# Mutating an antibody Fv against a Lysobacter DUF4440 protein

The target is a DUF4440 domain-containing protein from Lysobacter: MLAAVLALLSTACGRDPPEQRLRDSVTQFQAAIEQRDAPALQEWLAADFVGPEGLDREGARRLAVGSFLRYRQLGVTVGPLDIAMQPDHATVRFTAALTGGSGRPLPEAARLYEVETGWREEDGDWRMTSARWSAKL

The starting Fv, numbered sequentially along each chain: VH: QVQLVQSGAEVKKPGASVKVSCKASGYIFITSLIHWVRQAPGQGLEWMGRILVKSGETKYAPRLQDRVTMTRDTSTSTVYMELSSLRSEDTAVYYCARLVFVLDVYWGQGTTVTVSS VL: DVVMTQSPLSLPVTLGQPASISCKSSQSLVKFLGFTGLNWFQQRPGQSPRRLIYWVSIRDSGVPDRFSGSGSGTDFTLKISRVEAEDVGVYYCMQNADSRVTFGQGTRLEIK

Structure prediction before any mutation:
């Protein structure tokens, strides 16, 4: 039963549309944040990823590690995705709400962000190529 | 490992321009954010500006913004800083540097620019 | 622009004794997720600057643990618990909480 289900999932890689696969990728990225999985977050990033202030792929991993050490529980709520699709790349815009758990509280200015991410399809997988974010005070 | 290697010393007359190069080696050029910082003899560090290599986007110190231009050439892994309308107070050591908050910091060796009549 | 003010500007210290350098910013340096864009650099005579501390208190790789940073918001301190001869040089605080970087004036540390 399980092997047959896994085989069906493998044969279902006859593809969902590119936009749906991108939505799934964003969902998995969000899940990696909530699981505090910095290596998984890094794997979603393209080799040429650039974030704010020159944050590259390794810098993003270090930022994630530092954030998980600073805040013991982080919840992330992602608002509706605004997706602009092009043949081999896409832009995804959304508001993100961050929540803290017990321990160190999030500063008020750190609770809402406007986020823009750039994505490129590489061999059938979406990879994030850029990110910028700003606080929504 | 990552190195930032700058062009050699320059002597210029007032009113001229100087263009200093900074060549990156060690592979992660396209994702680099390169700053330029200068230091006049006996003085502190003065930030001049920075360039994001991937997009070419620049930001400059307001005091220099009318005279400074930063560019890059991705085919040679090189960034350039050009300062025009040179004055004697532009005599300084000019550094390129990678100053990203969570990444390792790298400084070029410095380029001495002397502006004298 | 954010103004960074260091004190003292000259700091003679007896070998083996502690040293403390203050840095004040004209506005809060607290940004993304509460991380604070305050850094400390050391410049030894004749050398390029070297980062010691980022995010107020995180020591860079290879920096001895006698260096520590503290502070919050607009007020920051670099401490050297026991000054050694190799610590001679100029120390700069630097903010990169804004897209335009600014440095403090520098503090010259010397052995009396």
């Amino acid at each position: 039963m399980l092997a047959a289900v896994l085989a069906l999932l493998s044969t279902a890689c006859g593809r969902d549309p590119p936009e749906q696969r991108l939505r799934d990728s964003v969902t998995q990225f969000q899940a990696a944040i909530e699981q505090r999985d910095a290596p998984a977050l890094q794997e979603w990033l393209a080799a040429d990823f650039v974030g704010p202030e020159g944050l590259d792929r390794e810098g993003a991993r270090r930022l994630a590690v530092g954030s998980f050490l600073r805040y013991r529980q982080l919840g992330v709520t992602v608002g509706p995705l605004d997706i602009a699709m092009q043949p081999d790349h896409a832009t995804v815009r959304f508001t993100a709400a961050l929540t803290g758990g017990s321990g160190r509280p999030l500063p008020e200015a750190a609770r809402l962000y406007e986020v823009e991410t750039g994505w490129r399809e590489e061999d059938g997988d979406w990879r994030m190529t850029s990110a910028r974010w700003s606080a929504k005070l | 490992q990552v190195q930032l290697v700058q062009s050699g010393a320059e002597v210029k007359k007032p009113g001229a321009s100087v263009k200093v190069s900074c060549k990156a080696s060690g592979y992660i050029f396209i994702t680099s954010l390169i700053h330029w910082v200068r230091q006049a003899p006996g003085q502190g560090l003065e930030w001049m500006g920075r360039i994001l290599v991937k997009s070419g986007e620049t930001k400059y110190a307001p005091r220099l913004q009318d005279r400074v231009t930063m560019t890059r050439d991705t085919s040679t892994s090189t960034v350039y800083m050009e300062l025009s309308s040179l004055r004697s107070e532009d005599t300084a050591v000019y550094y390129c540097a990678r100053l990203v908050f969570v990444l390792d910091v790298y400084w070029g060796q410095g380029t001495t620019v002397t502006v004298s009549s | 622009d954010v103004v960074m003010t260091q004190s003292p500007l000259s700091l003679p210290v007896t070998l083996g004794q502690p040293a403390s350098i203050s840095c004040k910013s004209s506005q809060s340096l607290v940004k993304f997720l509460g991380f604070t864009g305050l850094n400390w650099f050391q410049q030894r005579p004749g050398q390029s600057p070297r980062r010691l501390i980022y995010w107020v208190s995180i020591r860079d790789s290879g920096v001895p643990d006698r260096f520590s940073g503290s502070g919050s918001g607009t007020d920051f301190t670099l401490k050297i618990s026991r000054v050694e001869a190799e610590d001679v040089g100029v120390y700069y605080c630097m903010q990169n909480a804004d897209s335009r970087v600014t440095f403090g004036q520098g503090t010259r540390l010397e052995i009396k």

Every structure and every change in binding described here comes from computation, and none has been measured.

## Candidate 1: VH R50Y and F101Y, VL F32M and W55M

With VH R50Y, VH F101Y, VL F32M and VL W55M together, the Fv scores far below the starting design.

At the start, VL F32 lies against target L63, Y113 and W133, and VL W55 also leans on L63. VH F101 meets target L55, while VH R50 only grazes target E53. Flexible methionines may be poor substitutes for flat rings on this hydrophobic surface. However, the candidate has no reliable predicted placement, and the blame cannot be divided among its mutations.

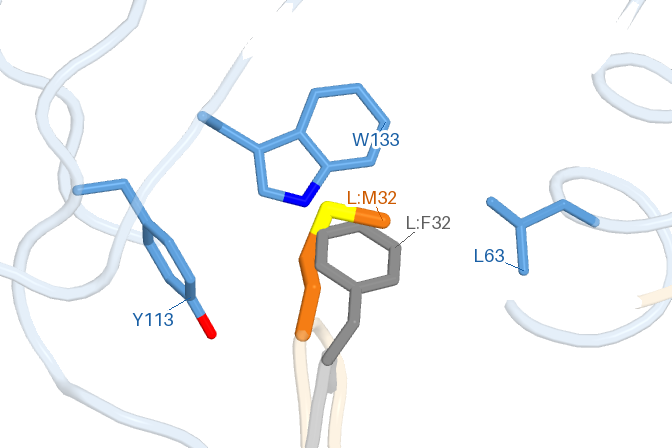
VL F32M beside target L63, Y113 and W133, with the old side chain in gray, the new one in orange and target residues in blue. The close-ups each come from a single predicted structure, whose polar contacts are dashed; the text counts only contacts that most of the models share.

## Candidate 2: VH V102L and D104K

Pairing VH V102L with VH D104K makes the modelled interaction much weaker.

The original VH V102 rests on target G59 and R62, with a hydrogen bond from its backbone to R62. VH D104 forms a salt bridge with the same arginine. The new contacts are uncertain, but charge reversal is the natural suspect, since lysine would bring a positive charge up to another positive charge.

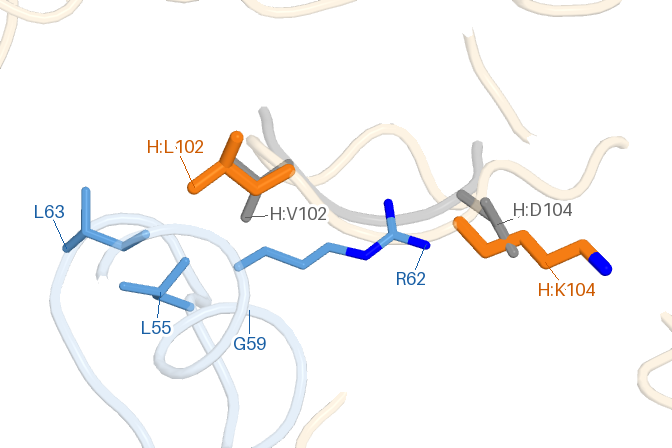
VH V102L and D104K with target L55, G59, R62 and L63.

## Candidate 3: VH L103A, VL L33I

The predicted effect of VH L103A plus VL L33I is strongly negative.

VH L103 normally covers target E58 and G59, and the backbone of VL L33 hydrogen-bonds to target Y71 and Y113. Alanine offers less packing surface, while isoleucine branches next to the backbone and could disturb the loop's shape. With no dependable model of this complex, either explanation remains possible.

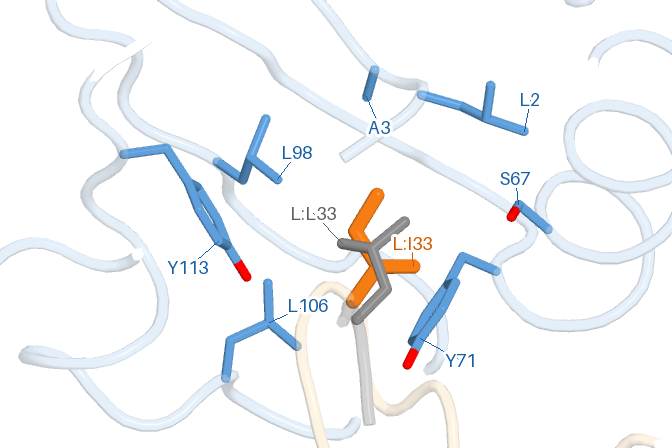
VL L33I among target residues including S67, Y71, L98, L106 and Y113.

## Candidate 4: VH V100N

VH V100N scores about level with the starting design, which remains the best design so far.

Valine sits against target G54, whereas asparagine makes a hydrogen bond to that glycine's backbone. Elsewhere, VL F35 picks up contact with target G66. Glycine leaves its backbone accessible to a polar partner, and the new bond may roughly repay the lost packing.

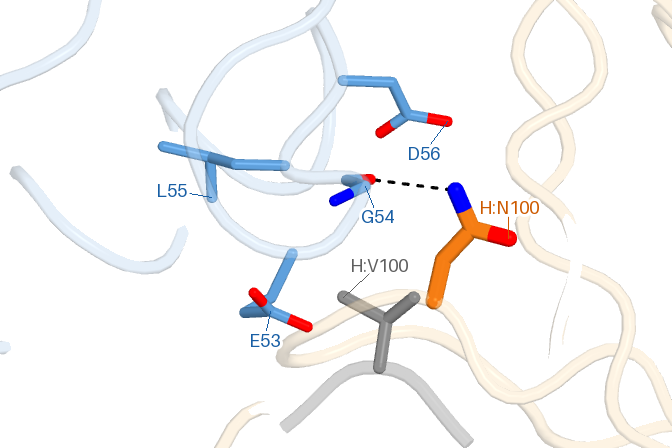
VH V100N next to the target loop from E53 to D56.

## Candidate 5: VL F35N

On its own, VL F35N is computed to be highly unfavorable.

The phenylalanine lies along a target helix, touching L63, S67 and R70. Once it becomes asparagine, the Fv cannot be placed with confidence. A small polar amide probably cannot replace a ring that spans successive helical turns.

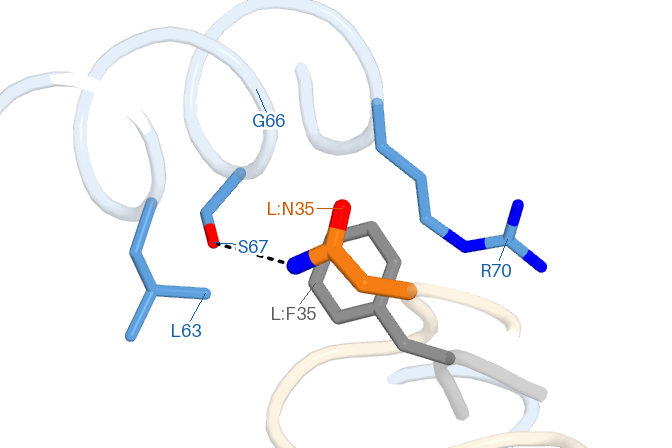
VL F35N alongside target L63, G66, S67 and R70.

## Candidate 6: VH L103M, VL G34A

Combining VH L103M and VL G34A weakens the modelled interaction, so the starting design stays in place.

Methionine at VH 103 keeps the contact with target G59 but trades E58 for L55 and D56. Meanwhile, VH F101 loses its hold on target L55. Alanine at VL 34 preserves the backbone hydrogen bond to target R70 and adds contact with P107. One reading is that methionine displaces a useful aromatic neighbor, although the alanine could carry a cost too.

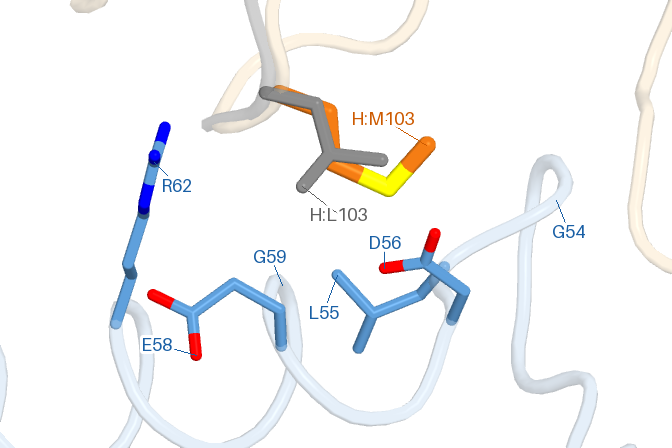
VH L103M near target L55, D56, E58, G59 and R62.

## Candidate 7: VH L33A, VL I58T

VH L33A with VL I58T scores above the starting design. Both mutations are carried forward in the best design so far.

Leucine at VH 33 presses on target E53 and G54, which alanine hardly reaches. Its neighbors now engage that loop: VH R50 forms a salt bridge with target E53, and VH L52 shifts from target V50 to E53. VL F35 also gains target G66, while VH K54 gives up its salt bridge and hydrogen bond to target D48.

Trimming a greasy side chain may give the glutamate room to find a charged partner. VL 58 makes no lasting target contact as either residue, which points toward VH L33A, but neither mutation is tested alone.

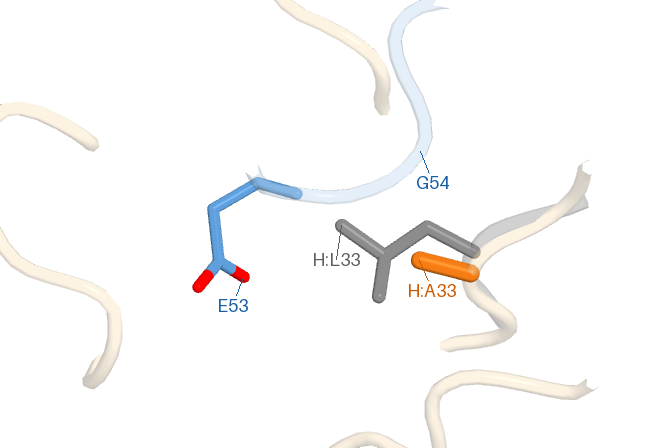
VH L33A beside target E53 and G54.

## Candidate 8: VL F32R

Adding VL F32R to the best design so far has a large negative predicted effect.

The mutation removes the ring that nestles against target L63, Y113 and W133, and no trustworthy binding arrangement emerges. Arginine's charge is costly to bury, so it is probably a poor match for this hydrophobic and aromatic patch.

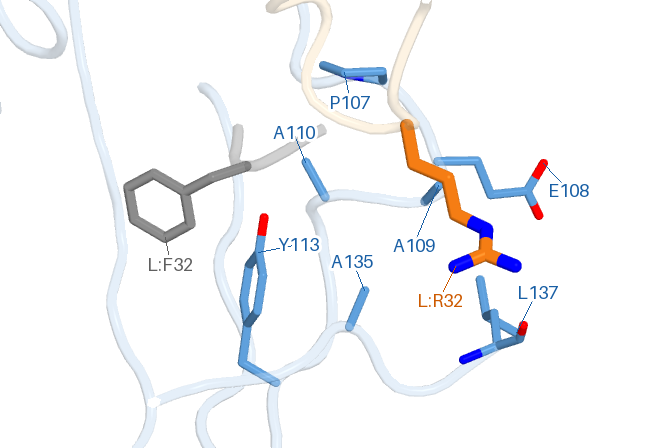
VL F32R, overlaid on the earlier design's pose, near target P107, E108, A109 and Y113.

## Candidate 9: VH R50Y

With VH R50Y alone, the modelled interaction gets far weaker.

In the best design so far, this arginine pairs with target E53. Neutral tyrosine cannot make that salt bridge, and its rigid ring may fit poorly, though its position is unresolved. The same mutation appears in candidate 1, where the parent design lacks the bridge, so its cost there need not be the same.

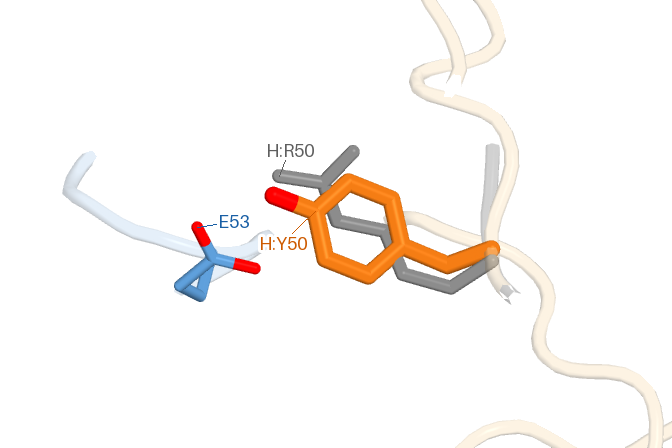
VH R50Y and target E53, with the variant superimposed on the earlier design's pose.

## Candidate 10: VH A33N and F101L, VL F35Y and S99D

The set of VH A33N, VH F101L, VL F35Y and VL S99D is computed to be unfavorable.

The Fv adopts a different pose. VH 33 leaves target E53 and G54, making a backbone hydrogen bond to D37 and touching A40. VH 101 moves from target L55 to L69. Tyrosine at VL 35 keeps target G66 and gains L69, but loses L63, S67 and R70.

VL 99, previously just brushing target E53, has no stable contact as aspartate. Repulsion between those acids might contribute, but with the whole pose changed, no single cause stands out.

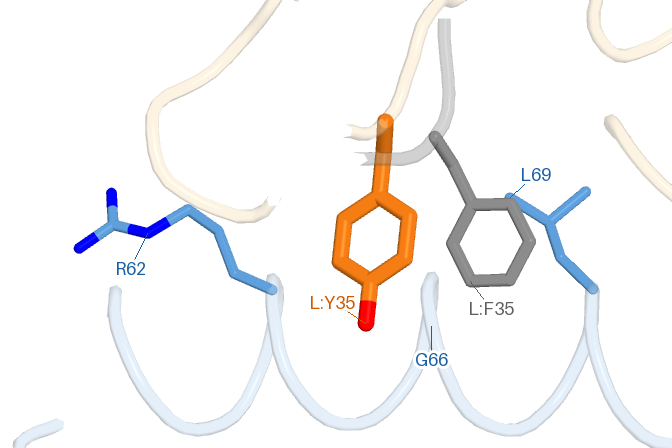
VL F35Y with target R62, G66 and L69, with the old binder overlaid on the new pose.

## Candidate 11: VH V100I and F101V, VL F32Y and L33I

A candidate carrying VH V100I, VH F101V, VL F32Y and VL L33I scores far below the best design so far.

Beforehand, VH V100 and F101 both touch target L55. VL F32 occupies the patch around target Y113 and W133, and the VL L33 backbone bonds to target Y71 and Y113. The mutations remove one ring, add a hydroxyl to another and alter the aliphatic shapes beside them. That may spoil the fit of both loops, but the predicted complex is too uncertain to show how.

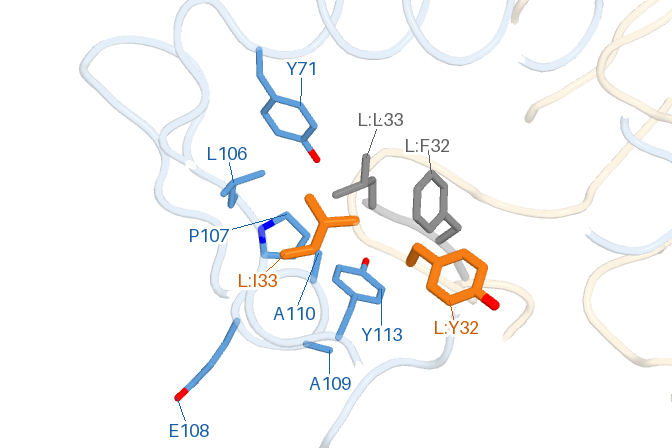
VL L33I and F32Y, placed on the earlier design's pose, near target Y71, Y113 and residues L106 to A110.

## Candidate 12: VH F101Y

The predicted effect of VH F101Y is positive, and it joins the best design so far.

Where phenylalanine contacts only target L55, tyrosine also reaches P52 and L63, and its backbone hydrogen-bonds to the backbone of E53. VH A33 settles against target E53 and VH K54 against V50, although VL L33 loses its bond to target Y113.

The new hydrogen bond does not involve the added hydroxyl, so the benefit seems to come from a better-seated ring and loop. This mutation is also part of candidate 1, a reminder that a poorly scoring group can contain a change that helps in another setting.

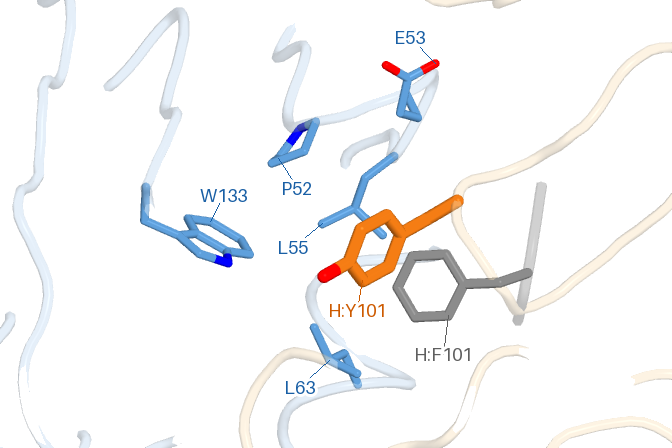
VH F101Y among target P52, E53, L55, L63 and W133, with the old binder superimposed on the new pose.

## Candidate 13: VL K31A and S99T

Together, VL K31A and VL S99T are computed to be very unfavorable.

VL K31 has no persistent contact with the target, and VL S99 only skims target E53. The mutated Fv has no convincing placement, and the old contacts do not explain so large a drop.

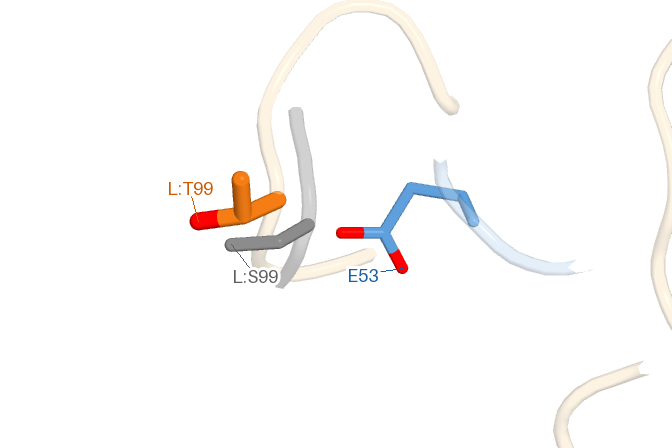
VL S99T near target E53, with the variant overlaid on the earlier design's pose.

## Candidate 14: VL K31A

VL K31A by itself scores far below the best design so far.

Neither lysine nor alanine holds a steady contact here, and the only loss is VH A33 parting from target E53. The lysine might influence loop shape or overall charge, but the contacts offer little explanation. In this background, VL K31A could account for the drop in candidate 13 without any harm from the threonine.

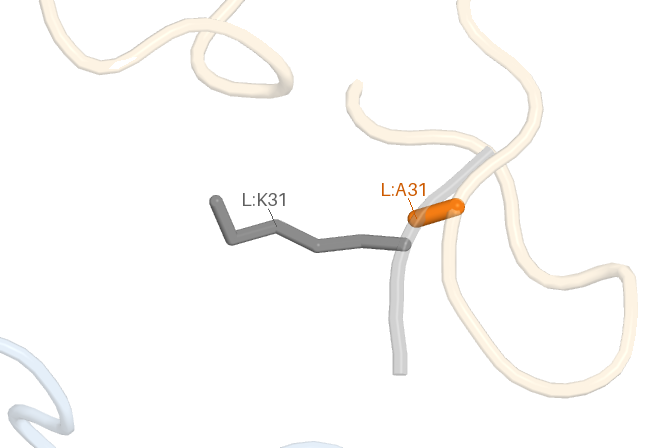
VL K31A, with the old binder placed on the new pose and no target residue near enough to draw.

## Candidate 15: VH T31N, L99N and D104Y, VL L33W

With VH T31N, VH L99N, VH D104Y and VL L33W, the modelled interaction becomes much weaker.

Before mutation, VH T31 rests on target D48, VH L99 grazes target E53 and G54, and the VL L33 backbone bonds to target Y71. VH D104 supplies the salt bridge to target R62. Losing that charge is a plausible cost, as is fitting a bulky tryptophan into the VL loop, but there is no reliable structure to check either idea.

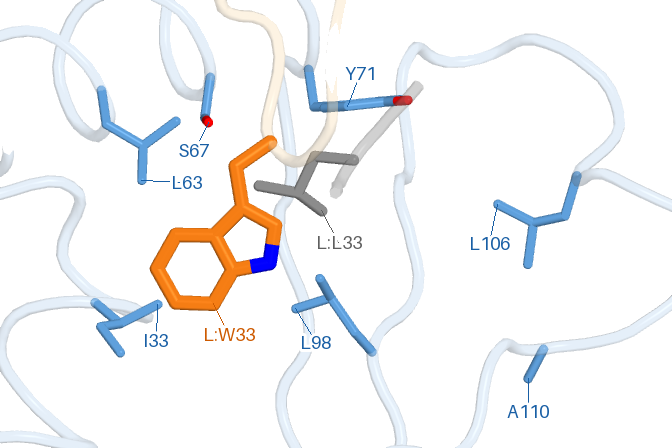
VL L33W among target residues including L63, S67, Y71, L98 and L106.

## Candidate 16: VH S55D and V102L, VL K31A and S99T

The combination of VH S55D, VH V102L, VL K31A and VL S99T is computed to be favorable, and all four mutations are kept.

Threonine at VL 99 turns serine's glancing contact with target E53 into a hydrogen bond plus packing, which suits a side chain with both a hydroxyl and a methyl group. VH 102 and VL 31, without steady contacts just before, now lightly touch target L63 and E108, respectively. VH 55 still has no stable partner.

Nearby, VH Y101 gains packing against target E53 as VH L52 loses it. VH L103 takes up target L63 as VH Y101 and VL F32 let go.

The same VL pair scores very poorly in candidate 13, so one or both VH mutations evidently change its effect. The contacts do not reveal how. The presence of VH V102L also fits with VH D104K being the problem in candidate 2, though the backgrounds differ.

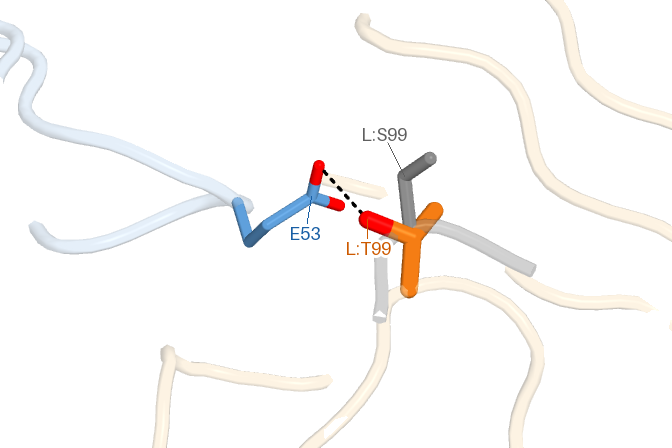
VL S99T beside target E53.

## The resulting design

Candidate 16 is the best overall and scores far above the start, with a confidently predicted interface. It carries VH L33A, S55D, F101Y and V102L, plus VL K31A, I58T and S99T.

Its sequence: VH: QVQLVQSGAEVKKPGASVKVSCKASGYIFITSAIHWVRQAPGQGLEWMGRILVKDGETKYAPRLQDRVTMTRDTSTSTVYMELSSLRSEDTAVYYCARLVYLLDVYWGQGTTVTVSS VL: DVVMTQSPLSLPVTLGQPASISCKSSQSLVAFLGFTGLNWFQQRPGQSPRRLIYWVSTRDSGVPDRFSGSGSGTDFTLKISRVEAEDVGVYYCMQNADTRVTFGQGTRLEIK

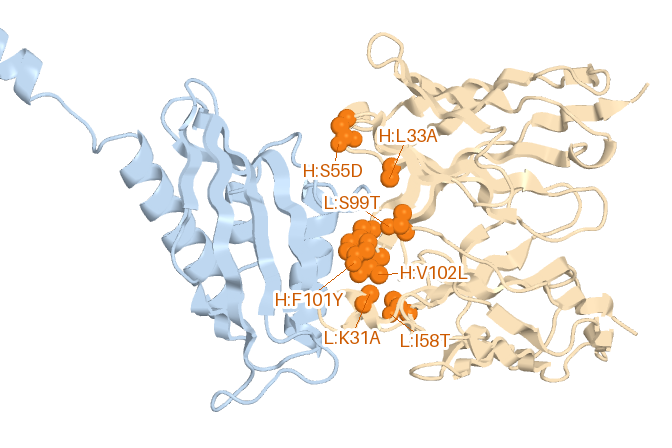
The whole final complex, with the target in pale blue, the binder in pale orange and side chains that differ from the start as orange spheres.

## What this target wants from a binder

Around the target loop from P52 to L55, the predictions favor tyrosine at VH 101 and arginine at VH 50 to pair with target E53. A small residue at VH 33 and threonine at VL 99 complete that site, though their support comes only from combined mutations. VH 100 accepts valine or asparagine in the starting background.

Along the target helix, the favored design has an aromatic ring at VL 35, with VL W55 and VH L103 also covering target L63, and an acid at VH 104 facing target R62. Phenylalanine at VL 32 meets target Y113 and W133, while the backbone of VL 33 and 34 bonds to target Y71, R70 and E108.

The predictions argue against a small polar residue at VL 35, a positive charge at VL 32 and tyrosine at VH 50. Less directly, they discourage removing the VH 104 acid or reshaping VL L33. VL K31A calls for particular care: it is computed to be very unfavorable alone and appears in an improved design only alongside its companion mutations.